The starting design is a nanobody modelled against an alpha/beta fold hydrolase from Pirellulaceae.

Target sequence: MPAPSSHALILIHGLAAHWLIMSPLARRLQKQFGRVINWSYSSLWSGIERHGQQMAEQLQRLDDDPAVERIDLITHSMGGIIARLALAARLPAKMGRMVMLAPPNTGSHVARSLAPILGRICPPLMQLSDVERSFVASLPATTAVEIGIIAARHDLLVAEPRTHLSTEKEHIILPGMHSSLLWRKETAEQAAAFLASGRFRQNA

Starting nanobody: QVQLQESGGGLVQAGGSLRLSCAASGSSSIFASMGWYRQAPGKQREFVAISFLTGTFYAGSVKGRFTISRDNAKNTVYLQMNSLEPEDTAVYYCNVALRGKQYWGQGTQVTVSA

Co-folded model of the target and the binder:
Amino acid sequence: MPAPSSHALILIHGLAAHWLIMSPLARRLQKQFGRVINWSYSSLWSGIERHGQQMAEQLQRLDDDPAVERIDLITHSMGGIIARLALAARLPAKMGRMVMLAPPNTGSHVARSLAPILGRICPPLMQLSDVERSFVASLPATTAVEIGIIAARHDLLVAEPRTHLSTEKEHIILPGMHSSLLWRKETAEQAAAFLASGRFRQNA
Amino acid sequence: QVQLQESGGGLVQAGGSLRLSCAASGSSSIFASMGWYRQAPGKQREFVAISFLTGTFYAGSVKGRFTISRDNAKNTVYLQMNSLEPEDTAVYYCNVALRGKQYWGQGTQVTVSA
């Protein structure tokens, strides 16, 4: 069932990616939402908290728009961390549900390994590290939004246990790798199901 | 076991200021984050401010009016609340994070009268 024309969907890409990586997902979902925003940001040179503030401003503009009645989120990787900060800064009155794709909610071992080498020019690498005191390990709880998480079975960048949140509503694992998860038809179908009903589909 | 004790709440007139403190005991480690949440009657607990090791982050409703700071030697976080408004009335809870776990204080009441 298509979403009403007053429903907005924001897609948030991850580190070292371009909004184009989310375009196949956006295309698969565009009939179901009145507005699909494939959000663009420069992912390498600024800390995640700056992106969180920028996303909060985007969400506020949608919340203030009388043509919008509901806002849903789909995030990939670091995009999920950005969304958690944005929602903590200000929860939109029209906020619906969020689906997180391969989120490093408790960090990434690859980010830990690369941060000593590249962390000065790419601050998010330090922030996404899976060390105990990292930025991502210390984020505010996300309690006001129903969250579905989809992990990639063969994710070499974010281990599946690192995708969990204590406040998640559902968590599933789909075939694919960290980025190829985005391009699977089943990913779009499962995300749409969770955004609509708060539950993932039980079978393929 | 980490234990948190908030102080500094009270009654204040609109436009006034309060300073909240939260002292953590039961750990010698520096916390990954120390922060504040609040809960008004009949509402869900909401984020106010957090101090990470390398920076701070604020809820939009308090940015510019509230300032968070921390003293790692005392394991204490502070919230300076200026230009208080009646909608700031809530129980304020301290929150700290260590080793992926979050710990909560008992809360301190802040009441802002018109």

Numbering runs sequentially along each chain, with no antibody scheme. All structures and binding outcomes here are predicted, and none has been measured.

The nanobody uses its framework as well as its loops. Framework Y37 and CDR2 I50 rest on target P140, while F47, F57 and the G60 backbone meet the target helix carrying L85, A88 and A89. Binder F52 covers target F135 and L139, and binder S33 hydrogen-bonds to the target S138 backbone. Binder A32, L53 and R99 lie along the target loop at E132 and R133.

## Design 1

S29->G makes no real difference to the prediction. Serine and glycine at this CDR1 position both only graze target R133, so the hydroxyl seems to contribute little. Binder T54 gains contact with target Q127, but the starting sequence remains the working design.

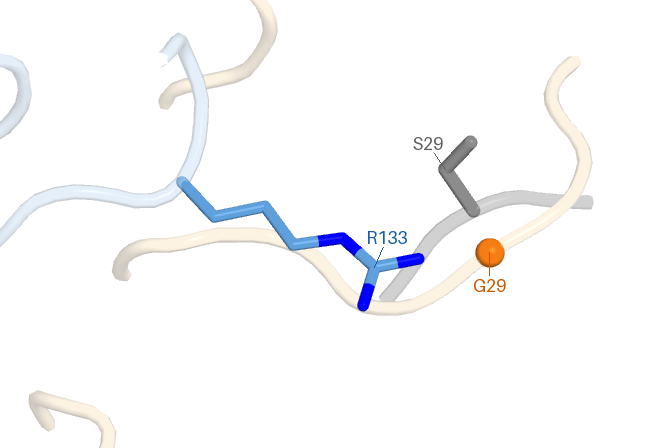
S29->G near target R133, with the old binder laid onto the new pose, the old side chain gray, the new one orange and target residues blue. Dashes in these pictures mark polar contacts in a single prediction; a bond that most other predictions lack is treated as absent in the text.

## Design 2

L98->I is expected to help, and it enters the working design. The CDR3 leucine brushes target E132, whereas isoleucine makes no consistent target contact. The contacts don't explain the gain, though a beta-branched residue might steady the loop.

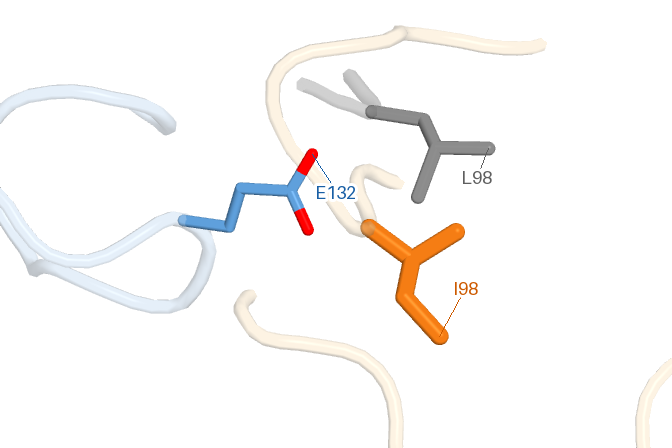
L98->I beside target E132.

## Design 3

With A59->L the ranking is essentially unchanged, and the replacement is not kept. Both CDR2 side chains only skim target A88 and A89, so the extra hydrocarbon apparently finds little to bury.

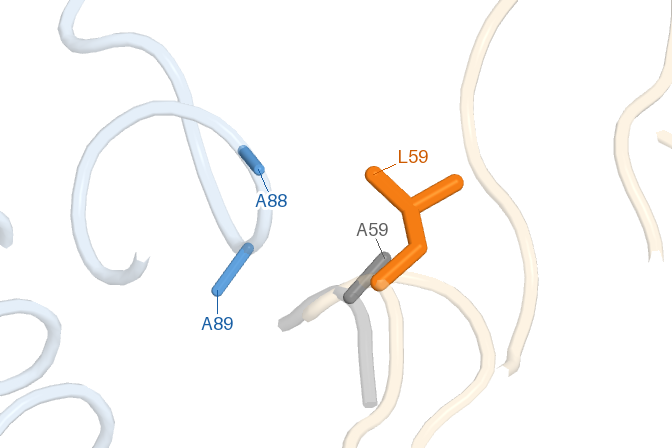
A59->L beside target A88 and A89.

## Design 4

S29->N/G55->T ranks far worse and is dropped. Binder S29 and G55 lie just within reach of target R133 and E49 respectively, and the variant cannot be placed reliably. Threonine may strain a CDR2 turn that suits glycine, but the two effects can't be separated.

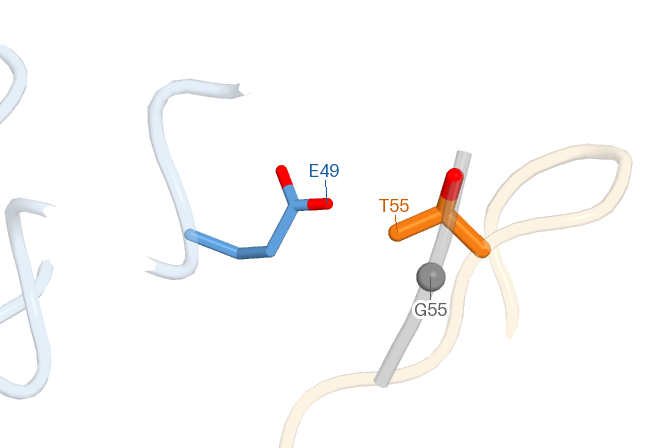
G55->T near target E49.

## Design 5

F57->H is expected to hurt badly and is discarded. In the working design, this CDR2 ring spans two target helices, touching E49, G52 and Q53 on one and L85 and A89 on the other. With histidine, no dependable binding pose emerges. A smaller, more polar ring probably covers that surface poorly.

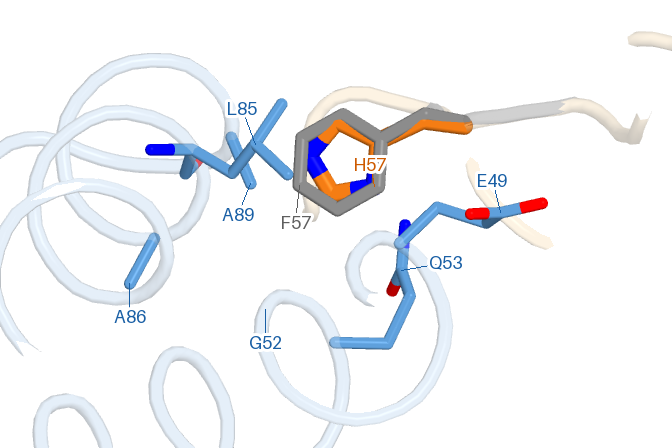
F57->H laid onto the earlier pose, with target E49, G52, Q53, L85, A86 and A89.

## Design 6

S33->L/T54->L comes out far behind in the prediction, so the working design stands. Binder S33 lightly touches target S138, and binder T54 hydrogen-bonds to target E49 and Q127. Leucine side chains cannot make such bonds and may crowd either site. The variant's placement is too uncertain to say which matters.

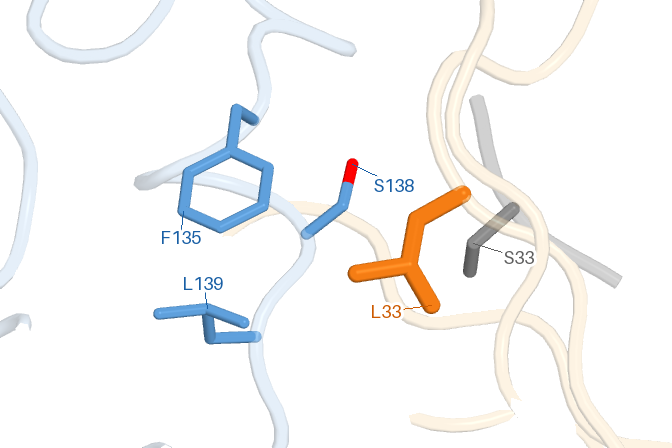
S33->L with target F135, S138 and L139.

## Design 7

The modelled interface deteriorates sharply with T54->S/G55->K/G100->H, and none is kept. Serine retains the hydroxyl that binder T54 offers target E49 and Q127. The others add bulk at binder G55, near target E49, and at G100, which shares a backbone hydrogen bond with target E132. No trustworthy pose results, leaving the cause open.

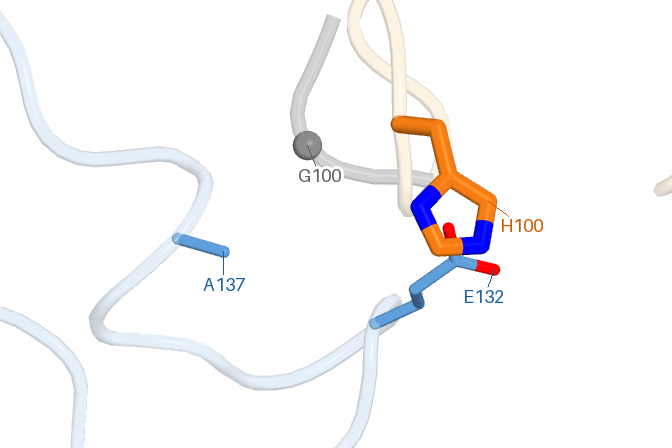
G100->H laid onto the earlier pose, with target E132 and A137.

## Design 8

S33->G/F52->W/R99->G is expected to enhance affinity and becomes the working design. Binder F52 lies against target F135, S138 and L139, while the larger tryptophan keeps F135 and reaches L85. In CDR3, the arginine's contact with target E132 gives way to a backbone hydrogen bond from G99. Binder position 33 still only grazes target S138.

Binder S27 and S29 also gain hydrogen bonds to target R133. Trimming two side chains may let the loops settle closer, though the credit belongs to the whole set.

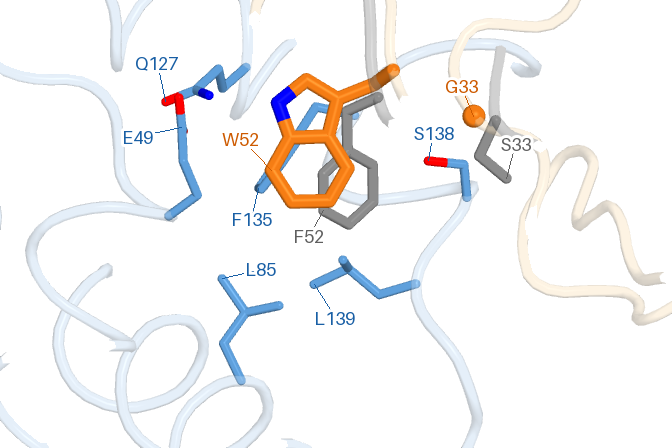
F52->W/S33->G with target E49, L85, Q127, F135, S138 and L139.

## Design 9

A32->R/I98->V/G100->N ranks worse and is set aside. Binder position 32 moves from target S134 to R133, bringing two positive residues together. Valine keeps the contacts with target E132 and R133 that I98 now makes. Asparagine loses the G100 backbone bond, by this point with target A137, and binder Q102 loses its bond to target L139. Charge repulsion or the lost bonds could account for the decline.

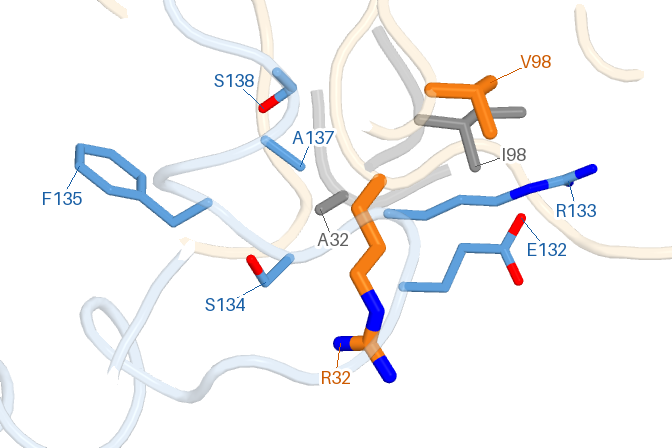
A32->R/I98->V with target E132, R133, S134, F135, A137 and S138.

## Design 10

Y58->F/A97->K/G99->L is expected to reduce affinity greatly and is not carried forward. Binder position 58 remains marginal near target A89, and K97 adds a hydrogen bond to the target L139 backbone. However, L99 merely leans on target E132 where glycine made a backbone bond, and binder S27 and S29 let go of target R133. Those losses plausibly outweigh the gains around target S138 and L139.

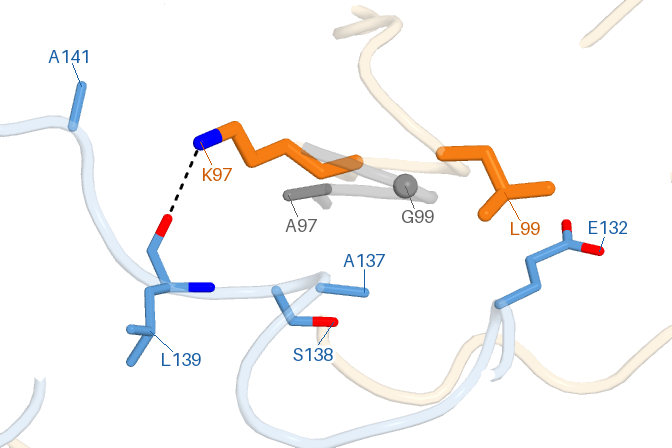
A97->K/G99->L with target E132, A137, S138, L139 and A141.

## Design 11

S28->E leaves the prediction about level, and serine stays. Neither residue engages the target consistently, which suggests this CDR1 position faces solvent.

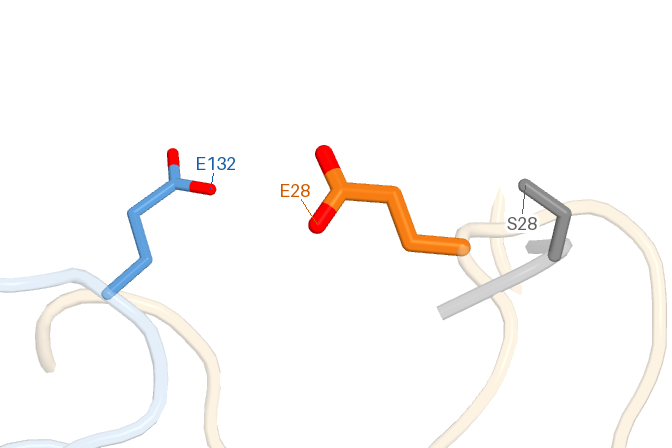
S28->E and target E132, with the old binder laid onto the new pose.

## Design 12

The modelled interface improves greatly with A32->F/A59->L, and both join the working design. Where binder A32 reaches only target S134, phenylalanine lies across R133, S134, F135 and S138. Binder L59 still just skims target A88 and A89, and it was neutral alone in design 3. The new ring is therefore the likely source of the gain, which comes despite binder F57 losing target G52 and Q102 losing its bond to target L139.

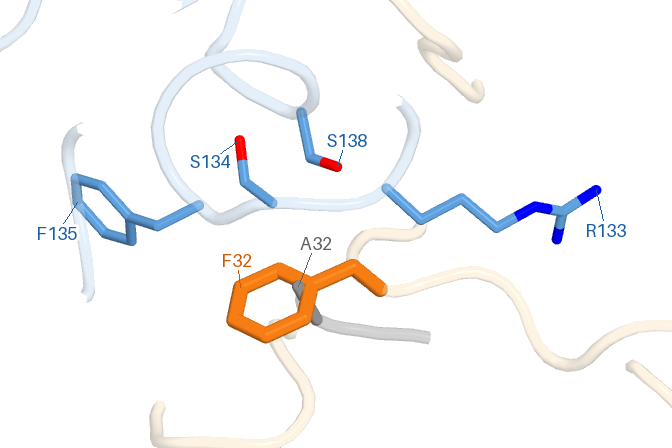
A32->F with target R133, S134, F135 and S138.

## Design 13

S29->R/F32->Y/G100->K comes out ahead in the prediction and is the new working design. Binder R29 keeps the backbone hydrogen bond to target R133 and adds side-chain contact, despite their like charges. Tyrosine retains target S134 and F135 but releases R133 and S138. Binder K100 gives up the glycine's bond to target A137 and has no regular partner.

Meanwhile, binder I50 and W52 pick up target S138, and F57 regains target G52, while binder Y37 and Q102 lose target A141. The benefit may come from this overall resettling.

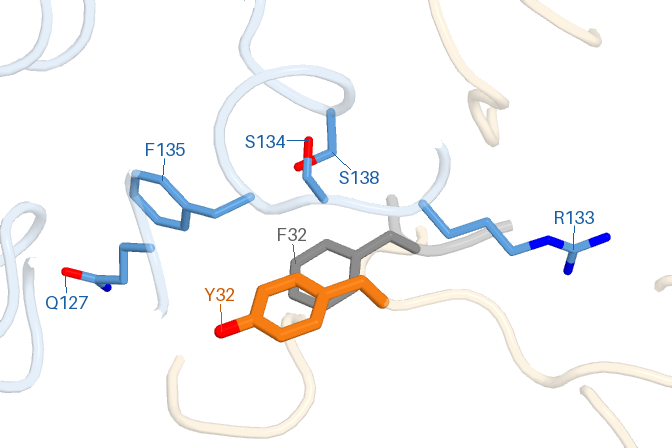
F32->Y with target Q127, R133, S134, F135 and S138.

## Design 14

S27->L/L59->Q ranks far worse, so neither is retained. Leucine cannot supply the hydrogen bond from binder S27 to target R133. Binder R29 also loses its bond to that arginine and F31 its contact, although Y32 moves onto it. Glutamine stays as peripheral to target A88 and A89 as leucine, making the loosened CDR1 the likelier cause.

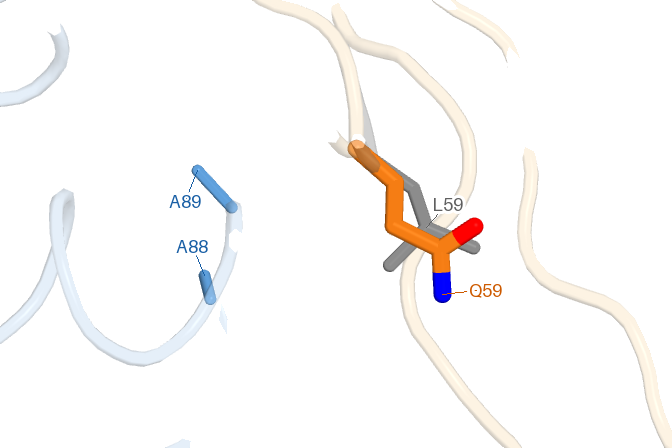
L59->Q beside target A88 and A89.

## Design 15

I30->L/G33->E/L59->Y is expected to hurt severely and is dropped. The original residues make only glancing contacts, with target R133, S138 and the A88–A89 pair respectively, yet the variant finds no convincing pose. As in design 6, a larger residue at binder position 33 may lack room, though neither design isolates it.

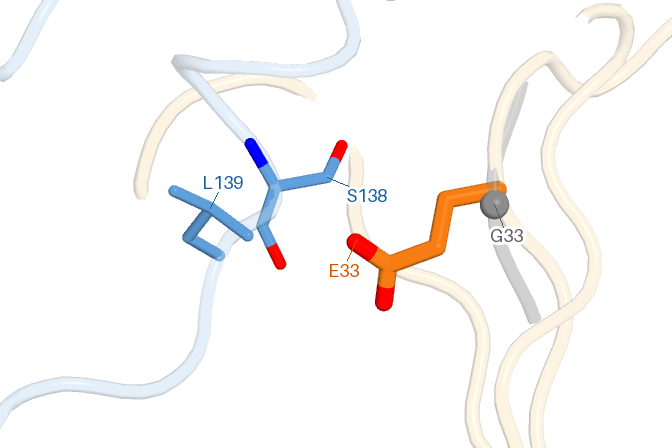
G33->E with target S138 and L139.

## Design 16

Y32->V/L59->A/G99->R falls far behind in the prediction, and the working design holds. Valine reaches only target R133, abandoning the ring's contacts with S134 and F135. Arginine lies against target E132 but loses the backbone bond, with no salt bridge in exchange. Alanine still grazes target A88 and A89, so binder positions 32 and 99 are the main suspects.

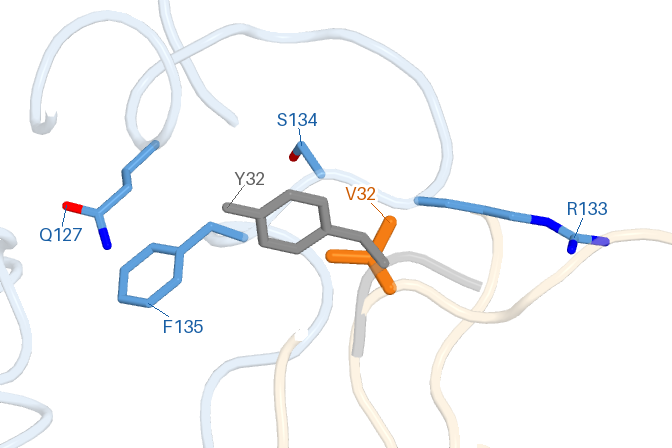
Y32->V with target Q127, R133, S134 and F135.

## Design 17

With F31->G the modelled interface deteriorates markedly, and phenylalanine stays. Its ring rests against target R133, a natural partner for an aromatic face, whereas glycine has no lasting contact. Binder S27 and R29 lose their hydrogen bonds to R133, and I98 loses target E132. A new salt bridge from binder R29 to target E132 doesn't compensate, suggesting that F31 holds CDR1 in position.

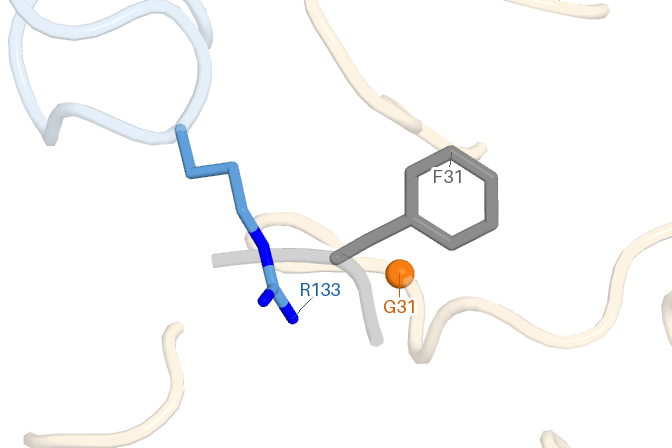
F31->G beside target R133.

## What the predictions favor

Design 13 is the best overall, ranking far above the start with a confidently modelled interface. Relative to the start, it carries S29->R/A32->Y/S33->G/F52->W/A59->L/L98->I/R99->G/G100->K.

Final nanobody: QVQLQESGGGLVQAGGSLRLSCAASGSSRIFYGMGWYRQAPGKQREFVAISWLTGTFYLGSVKGRFTISRDNAKNTVYLQMNSLEPEDTAVYYCNVAIGKKQYWGQGTQVTVSA

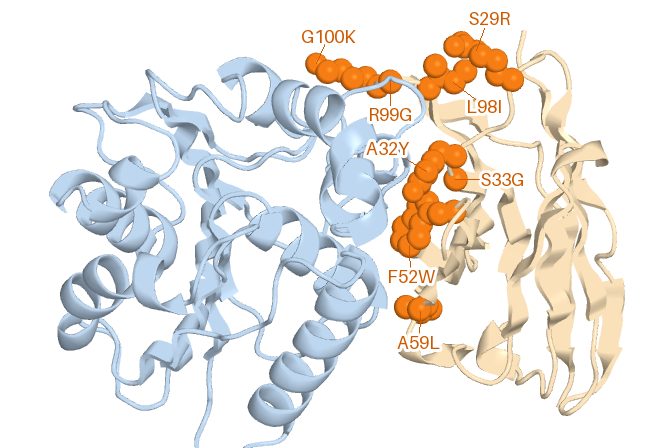
The final complex, with the target pale blue, the binder pale orange and side chains that differ from the start as orange spheres.

The predictions favor a binder that covers this site with aromatic rings. Single replacements give the clearest support to binder F57, across the target helices at G52 and L85, and F31, against target R133. Combined replacements point to phenylalanine or tyrosine at binder position 32, over target S134 and F135, and tryptophan at 52, between target L85 and F135. Framework Y37, F47 and G60, never varied, hold target P140, A88 and A89.

Around the target's E132–R133 loop, the models prefer hydrogen bonds from binder S27, the R29 backbone and the G99 backbone, with isoleucine at 98. Binder position 28 tolerates glutamate, and 59 accepts alanine or leucine. The changes to avoid are removing the ring at binder position 31, making 57 more polar and, less certainly, losing the ring at 32 or the hydroxyl at 27, or adding bulk at 33, 55 or 99.